# Antibody variants against a Halorientalis protein

The target is the Halobacterial output domain-containing protein from Halorientalis.

Target sequence (residues named without a prefix): MADESISYALVRKVAAEKEVDPAALTPLHDVIDPDALESMFDDTGGSVLRNGHVSFDYEGFTVEIDHERSVSLRANHDDG

Starting antibody Fv (heavy chain H: and light chain L:, each numbered sequentially): VH: EVTLKESGPALVKPTQTLTLTCTFSGFSLSTNNIAVGWIRQPPGKALEWLANINWNGIKRYNPSLKNRLTISKDTSKNQVVLTMTNMDPVDTATYYCARRDLGAFDVWGQGTMVTVSS VL: DIQMTQSPSSLSASVGDRVTITCLASEDVLNVLAWYQQKPGKAPKLLIYAASTLQSGVPSRFSGSGSGTDYTLTISSLQPEDFATYYCQQTFMTPYTFGGGTKVEIK

This is the structural model for those sequences.
Amino acid sequence: MADESISYALVRKVAAEKEVDPAALTPLHDVIDPDALESMFDDTGGSVLRNGHVSFDYEGFTVEIDHERSVSLRANHDDG
Amino acid sequence: EVTLKESGPALVKPTQTLTLTCTFSGFSLSTNNIAVGWIRQPPGKALEWLANINWNGIKRYNPSLKNRLTISKDTSKNQVVLTMTNMDPVDTATYYCARRDLGAFDVWGQGTMVTVSS
Amino acid sequence: DIQMTQSPSSLSASVGDRVTITCLASEDVLNVLAWYQQKPGKAPKLLIYAASTLQSGVPSRFSGSGSGTDYTLTISSLQPEDFATYYCQQTFMTPYTFGGGTKVEIK
């Protein structure tokens, strides 16, 4: 549930920011390994990196996800 | 006109490695947001997605195939290659390559039938 | 994995009938859903992408609708050339799964 929520939250946030339907976006799983993303915040059966921070580019934004699973977007300046 | 065509052996013995080549024209795999994928269909059964490789060289695989798949591209030759190890009779299927654009496979090759038997 | 359950598995209808095929996803796919037509011995052909957007060159009697987990392909007036098997596919999450297919037979 929580792991899938990050991917949904991310896609919905980007779609809302661009004012497009989520179906108009590049599939998230084309640009980020979903297993790697979810494993950084998974505390099942082991240690969790408490100050984990994920950053990657998606749909013209720099996506940042902090250790509290909060998603933030920073617009990339791309003129070409 | 966008076209894709699959090539490879029609008959493979159990345990052998299958290598399929997708040769395409009318588009470049360097174009942003374009991918080429492989889909198979056993006789009389549903379609099954196998793998994608995108314009950035990022690869995605169906996890049900447990590291049996390798996908690669040669952009200069307009080719995508799929390798599938340890073939078994249950892998008998028609194998398609297809272009993915906007989240859907909009152009498909004609498919190549691969039979796995002794 | 997101499972795609397609229904019915087969149907028979007359030319001119309205045909409805449903696809249920086990999780929300956010409209990242396509419909394909496949005739015997041929490769699939894209009909609808993004749940409701008609692919160029596809007759307007085909339409897609739905959201969330529930999606529908409709053929408003069935034609003899519409004899085929239809598949849905989600490409929101890997593996990019297909439905089991719906075989449409013309009476």
């Amino acid at each position: 549930m929580a792991d899938e929520s990050i991917s949904y939250a991310l896609v919905r946030k980007v779609a809302a920011e661009k004012e497009v339907d989520p179906a108009a976006l590049t599939p998230l799983h084309d640009v980020i390994d979903p297993d790697a993303l979810e494993s950084m915040f998974d505390d099942t059966g082991g240690s969790v990196l408490r100050n984990g921070h994920v950053s990657f580019d998606y749909e013209g934004f720099t996506v940042e996800i902090d250790h509290e699973r909060s998603v933030s977007l920073r617009a990339n300046h791309d003129d070409g | 006109e966008v076209t894709l065509k699959e090539s490879g052996p029609a008959l493979v013995k159990p345990t052998q490695t299958l290598t399929l080549t997708c040769t395409f024209s009318g588009f470049s795999l360097s174009t942003n947001n374009i991918a080429v994928g492989w889909i198979r269909q056993p006789p009389g059964k549903a379609l099954e997605w196998l793998a994608n490789i995108n314009w950035n060289g990022i690869k995605r695989y169906n996890p049900s195939l447990k590291n049996r798949l390798t996908i690669s591209k040669d952009t200069s030759k307009n080719q995508v290659v799929l390798t599938m190890t340890n073939m078994d009779p249950v892998d008998t299927a028609t194998y398609y390559c297809a272009r993915r654009d906007l989240g859907a496979f909009d152009v498909w090759g004609q498919g190549t039938m691969v039979t796995v038997s002794s | 994995d997101i499972q795609m359950t397609q229904s019915p598995s087969s149907l028979s209808a007359s030319v001119g009938d309205r045909v409805t095929i449903t696809c249920l996803a086990s999780e929300d796919v956010l409209n990242v859903l396509a419909w394909y037509q496949q005739k015997p011995g041929k490769a699939p052909k894209l009909l609808i992408y993004a749940a409701s957007t008609l692919q160029s060159g596809v007759p307007s009697r085909f339409s897609g609708s739905g959201s969330g987990t529930d999606y529908t392909l409709t053929i408003s007036s069935l034609q003899p050339e519409d004899f085929a098997t239809y598949y849905c596919q989600q490409t929101f999450m890997t593996p990019y799964t297909f439905g089991g297919g719906t075989k449409v037979e013309i009476k």

None of these antibodies has been made or assayed, so every structure and binding effect is a computed prediction.

## Mutant 1: H:Arg100Leu

In the starting design, our first reference, H:Arg100 of CDR-H3 rests against Pro27 and forms a salt bridge with Asp30. What happens with leucine here?

Prediction: Predicted binding is reduced, and the reference stays. The mutant's contacts are uncertain, but leucine cannot pair with the charge on Asp30, which probably accounts for the loss.

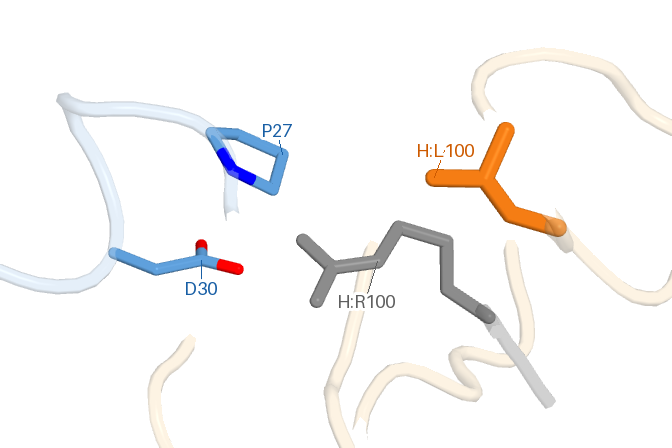
H:Arg100Leu beside Pro27 and Asp30, with the old side chain gray, the new one orange and target residues blue. Dashes in these pictures mark polar contacts in a single prediction; a bond that most other predictions lack is treated as absent in the text.

## Mutant 2: L:Asp28Lys

L:Asp28 in CDR-L1 forms a salt bridge with Arg12, lies against Tyr8 and hydrogen-bonds to it through its own backbone. What does reversing the charge do?

Prediction: Predicted binding is essentially unchanged, and the mutation is not kept. Lysine retains only the packing against Tyr8. Elsewhere, H:Ile58 meets Asp30, L:Val32 meets Pro22, H:Arg60 leaves Asp33, and L:Glu27 no longer sits near the like-charged Glu4. Gains and losses may cancel.

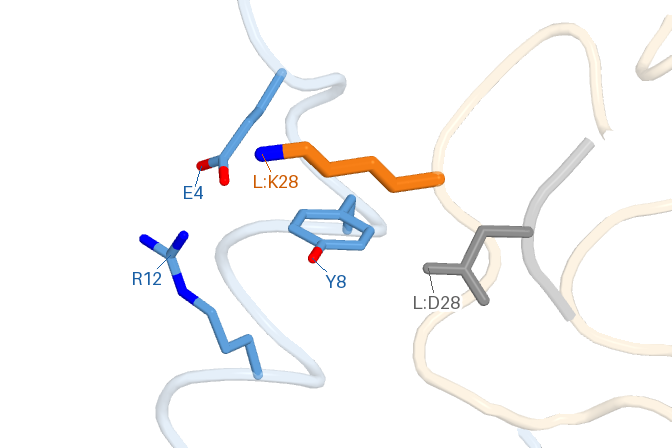
L:Asp28Lys with target residues Glu4, Tyr8 and Arg12.

## Mutant 3: L:Leu30Val

L:Leu30 in CDR-L1 nestles among the helical residues Tyr8, Val11, Arg12 and Pro22. How does valine compare?

Prediction: Valine is predicted to destabilize the complex, so leucine remains. No reliable bound structure emerges. Valine is also hydrophobic, but may be too short to span this patch.

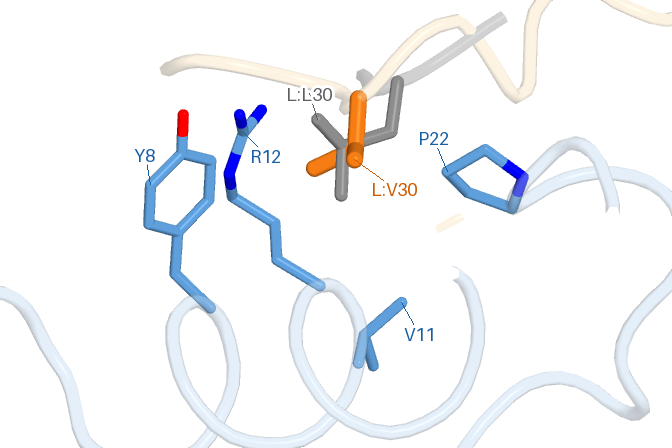
L:Leu30Val among target residues Tyr8, Val11, Arg12 and Pro22.

## Mutant 4: H:Asn32Phe, H:Asn33Gly and L:Thr91Ser

In CDR-H1, H:Asn32 has no consistent target contact, while H:Asn33 hydrogen-bonds to Thr26. L:Thr91 in CDR-L3 grazes Pro27. What follows from changing all three?

Prediction: Together they reduce predicted binding, and none is kept. The binding geometry is unresolved. Glycine lacks a side chain to bond with Thr26 and may loosen the loop, but either of the other mutations could also be responsible.

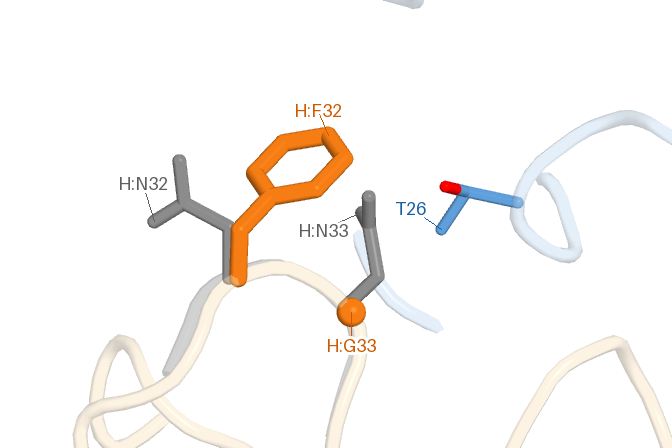
H:Asn32Phe and H:Asn33Gly near Thr26, overlaid on the reference pose.

## Mutant 5: L:Phe92Tyr

The ring of L:Phe92 in CDR-L3 lies against Tyr8 and Val11. What is the effect of adding a hydroxyl?

Prediction: With tyrosine, predicted binding is reduced, and the reference stands. The new ring cannot be placed with confidence. Its hydroxyl may crowd this largely nonpolar patch or lack a hydrogen-bond partner there.

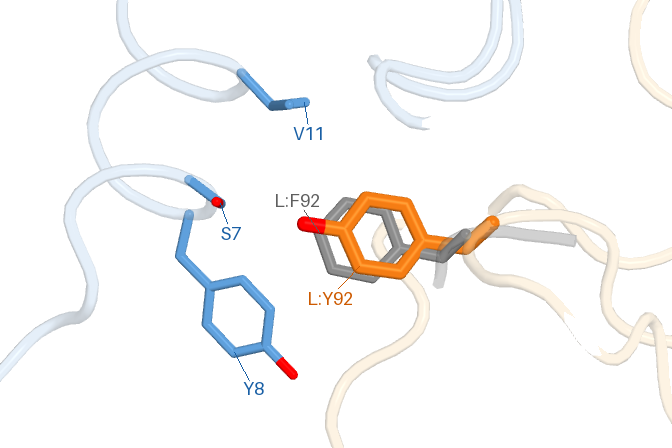
L:Phe92Tyr beside target residues Ser7, Tyr8 and Val11.

## Mutant 6: H:Leu102Lys, L:Met93Lys and L:Tyr96Leu

H:Leu102 in CDR-H3 brushes Ala23. In CDR-L3, L:Met93 contacts Tyr8 and His29, and L:Tyr96 hydrogen-bonds to Asp30. How does this combination fare?

Prediction: Predicted binding is greatly improved, and the triple mutant becomes the reference. H:Lys102 has no persistent contact, L:Lys93 only grazes Tyr8 and His29, and L:Leu96 sits against His29 instead of bonding to Asp30.

Asp30 gains a hydrogen bond from H:Asn54 and packing from H:Trp55, while L:Glu27 leaves Glu4 and bonds to Tyr8. Packing is lost between H:Arg60 and His29, and between H:Arg100 and Pro27. Added positive charge may suit this acidic target, but this mutant alone cannot apportion the credit.

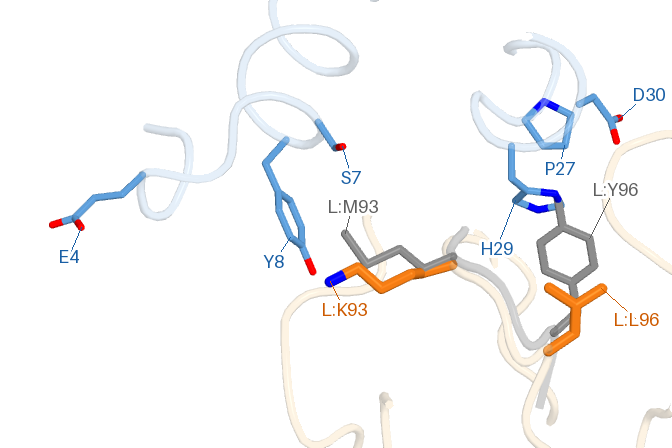
L:Met93Lys and L:Tyr96Leu with target residues including Tyr8, His29 and Asp30.

## Mutant 7: H:Lys102Leu

In the new reference, H:Lys102 has no regular partner on the target. What happens when it alone returns to leucine?

Prediction: The reversal is predicted to destabilize the complex strongly, so lysine stays. The mutant yields no dependable structure, and direct contacts do not explain the result. Longer-range attraction between lysine and the negatively charged target is one possibility.

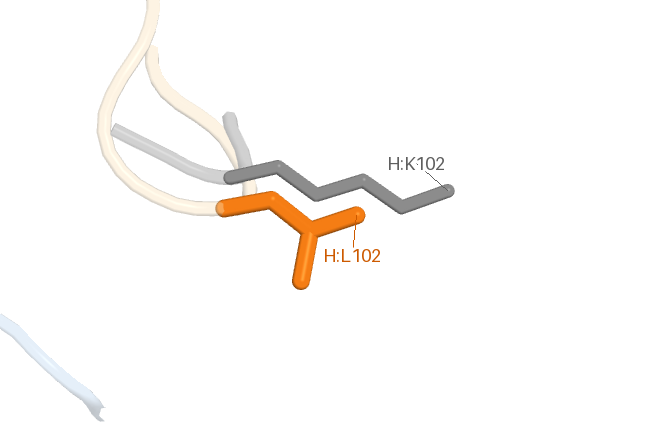
H:Lys102Leu, with no target residue close enough to be drawn.

## Mutant 8: H:Asn54Arg, H:Arg60Ser and L:Phe92Lys

In CDR-H2, H:Asn54 hydrogen-bonds to the backbone and side chain of Asp30, while H:Arg60 bonds to the backbones of His29 and Ile32 and touches Asp33. L:Phe92 lies against Tyr8 and Val11. What does replacing all three do?

Prediction: Predicted binding is sharply reduced, and the reference is retained. The new contacts are unknown. Disrupted hydrogen bonds and a charge placed on a nonpolar patch could both contribute, though their effects cannot be separated.

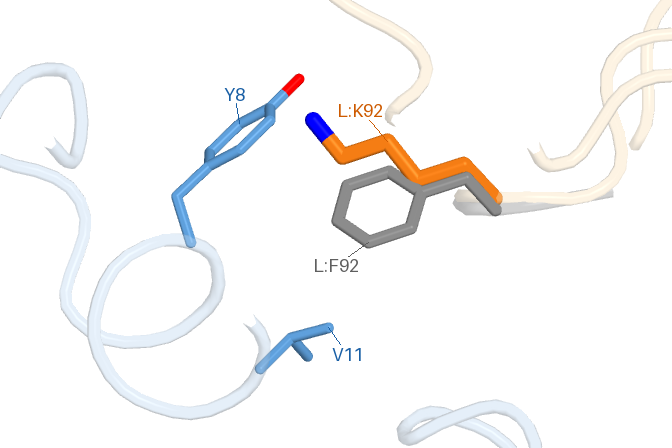
L:Phe92Lys near Tyr8 and Val11, overlaid on the reference pose.

## Mutant 9: H:Ile58Phe

H:Ile58 in CDR-H2 leans on Val31. How does a larger, aromatic side chain behave here?

Prediction: Phenylalanine reduces predicted binding and is not kept. It reaches Asp30, Val31, Ile32 and Asp33. H:Arg60 gains a hydrogen bond to His29 and a salt bridge with Asp33, and H:Arg100 gains packing against Asp30.

However, Asp30 loses its side-chain bond to H:Asn54 and its contact with H:Trp55, and His29 loses a bond to the L:Thr91 backbone. The ring may displace interactions worth more than those it adds.

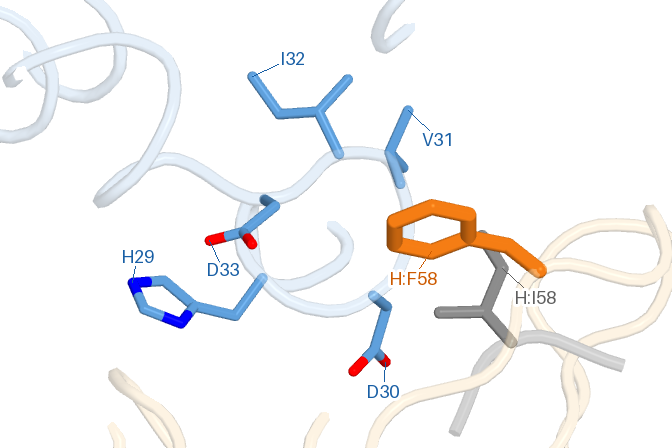
H:Ile58Phe beside the target stretch from His29 to Asp33.

## Mutant 10: H:Arg60Trp

H:Arg60 hydrogen-bonds to the backbones of His29 and Ile32 and rests against Asp33. What changes with tryptophan?

Prediction: A large destabilization of the complex is predicted, and arginine remains. The mutant has no well-defined docking position. A rigid indole with one hydrogen-bond donor probably cannot bridge two backbone sites as arginine does.

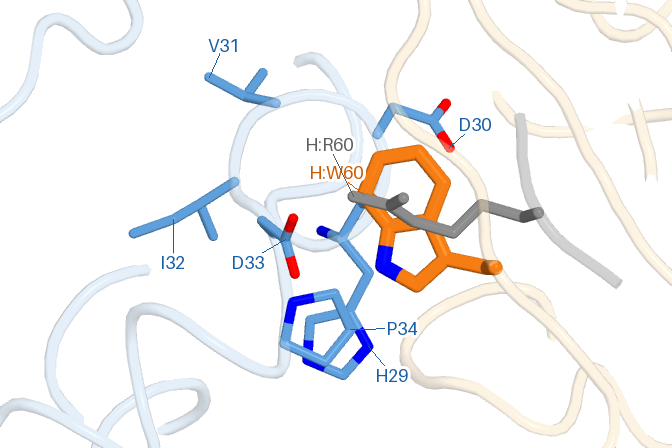
H:Arg60Trp beside the target stretch from His29 to Pro34.

## Mutant 11: H:Ile58Asp

H:Ile58 makes a nonpolar contact with Val31. What does a small acidic residue do in its place?

Prediction: Predicted binding is greatly reduced, leaving the reference as it is. Although its placement is uncertain, aspartate probably sacrifices the nonpolar contact and repels Asp30 or Asp33. Together with the phenylalanine result, this suggests a site for a medium-sized hydrophobic residue.

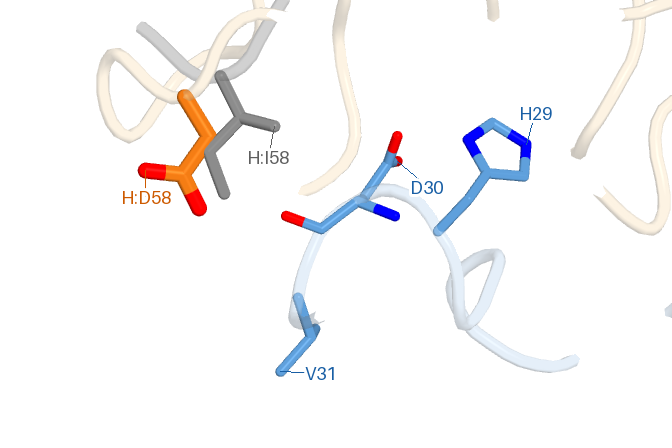
H:Ile58Asp with target residues His29, Asp30 and Val31.

## Mutant 12: L:Leu30Asp

L:Leu30 contacts Tyr8, Val11, Pro22 and the positively charged Arg12. How does aspartate fare among them?

Prediction: It is predicted to destabilize the complex severely and is discarded. No trustworthy arrangement emerges. Any attraction to Arg12 seems outweighed by the cost of burying a charge. Given the valine result, both reach and hydrophobicity appear to matter.

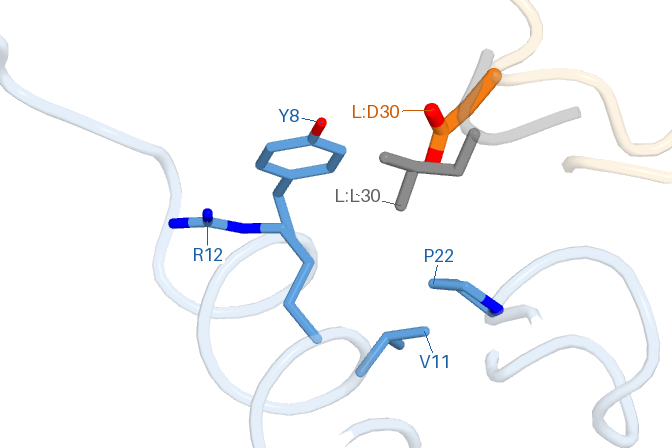
L:Leu30Asp among target residues Tyr8, Val11, Arg12 and Pro22.

## Mutant 13: L:Lys93Met

L:Lys93 in CDR-L3 makes only glancing contact with Tyr8 and His29. What happens when methionine returns?

Prediction: Predicted binding is improved, and this mutant becomes the reference. Methionine only brushes Ser7 and His29, so contacts offer little explanation. A neutral side chain may be easier to shield from water here. Mutant 6 apparently gained despite its lysine at this position.

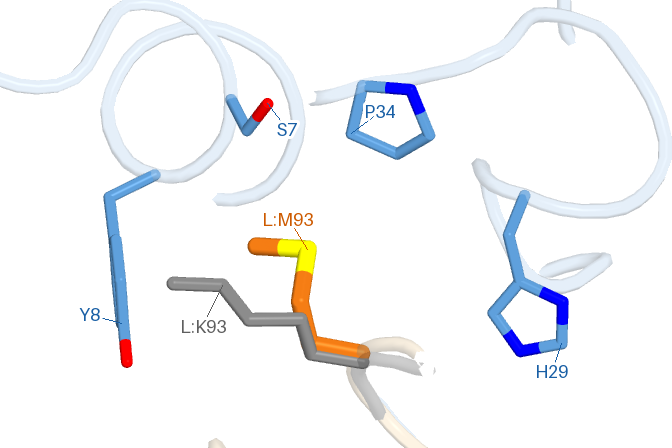
L:Lys93Met with target residues Ser7, Tyr8, His29 and Pro34.

## Mutant 14: H:Asn54Asp

H:Asn54 hydrogen-bonds to both the backbone and side chain of Asp30. What comes of exchanging its amide for a similarly shaped carboxylate?

Prediction: The exchange greatly reduces predicted binding, so asparagine stays. The resulting contacts cannot be assigned, but a carboxylate cannot donate hydrogen bonds and would probably repel Asp30.

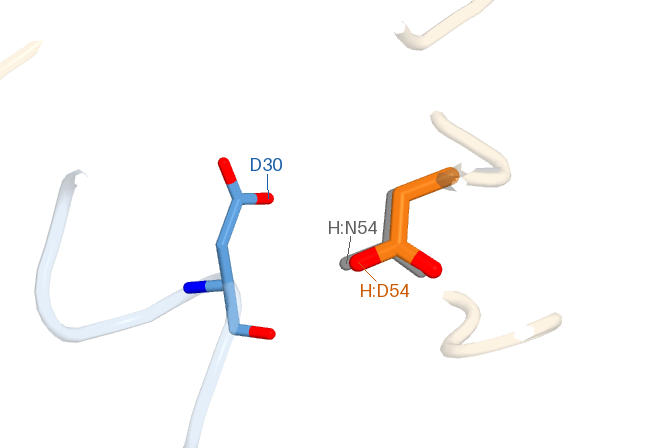
H:Asn54Asp near Asp30, overlaid on the reference pose.

## Mutant 15: H:Gly103Thr

H:Gly103 in CDR-H3 makes no lasting contact with the target. What does a small, branched side chain do here?

Prediction: Threonine is predicted to stabilize the complex and joins the reference. It settles against Pro27, while neighboring H:Lys102 now hydrogen-bonds to the Ala24 backbone and contacts Leu25. Threonine may both fill a gap and stiffen the loop, positioning the lysine.

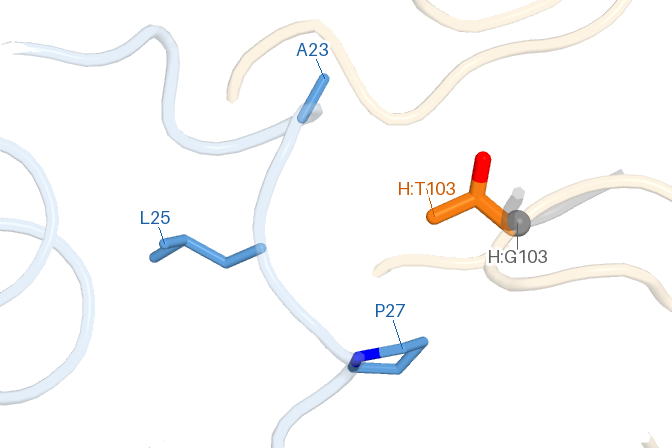
H:Gly103Thr with target residues Ala23, Leu25 and Pro27.

## The resulting design

Mutant 15 ranks best overall, with predicted binding greatly improved over the start and a confidently modelled interface. It carries H:Leu102Lys, H:Gly103Thr and L:Tyr96Leu. Single mutations support the first two, whereas L:Tyr96Leu is never examined alone.

Final sequence: VH: EVTLKESGPALVKPTQTLTLTCTFSGFSLSTNNIAVGWIRQPPGKALEWLANINWNGIKRYNPSLKNRLTISKDTSKNQVVLTMTNMDPVDTATYYCARRDKTAFDVWGQGTMVTVSS VL: DIQMTQSPSSLSASVGDRVTITCLASEDVLNVLAWYQQKPGKAPKLLIYAASTLQSGVPSRFSGSGSGTDYTLTISSLQPEDFATYYCQQTFMTPLTFGGGTKVEIK

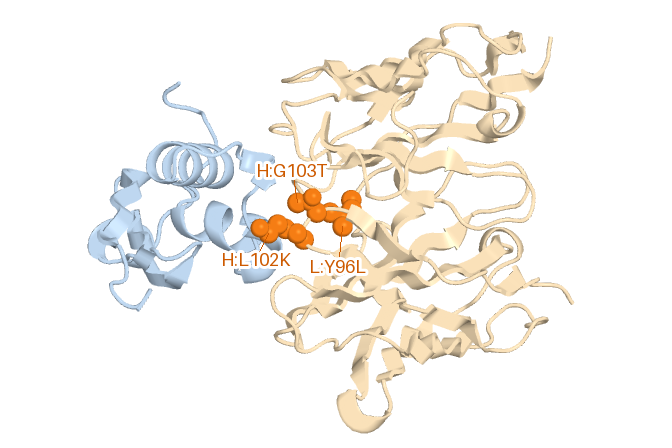
The whole final complex, with the target pale blue, the antibody pale orange and side chains that differ from the start as orange spheres.

## What this target wants from a binder

Along His29 to Asp33, the predictions favor hydrogen-bond donors and positive charge: H:Arg100 and H:Asn54 for Asp30, and H:Arg60 for the target backbone. Beside them, a medium-sized hydrophobic residue, H:Ile58, suits Val31. H:Trp55 covers Thr26 and Asp30, while L:Thr91, L:Thr94 and L:Leu96 surround His29, though their individual contributions are unknown.

On the patch formed by Tyr8, Val11 and Pro22, the predictions favor closely fitting nonpolar side chains, L:Leu30 and L:Phe92. Nearby, L:Met93 is preferred to lysine, and the salt bridge from L:Asp28 to Arg12 appears dispensable. Facing Ala24 to Pro27, the favored pair is a long, positive H:Lys102 and a compact H:Thr103.

The predictions argue against acidic residues at H:54, H:58 and L:30, large aromatic rings at H:58 and H:60, and leucine in place of the positive charges at H:100 and H:102. On the nonpolar patch, they disfavor even shortening L:Leu30 to valine or adding a hydroxyl to L:Phe92.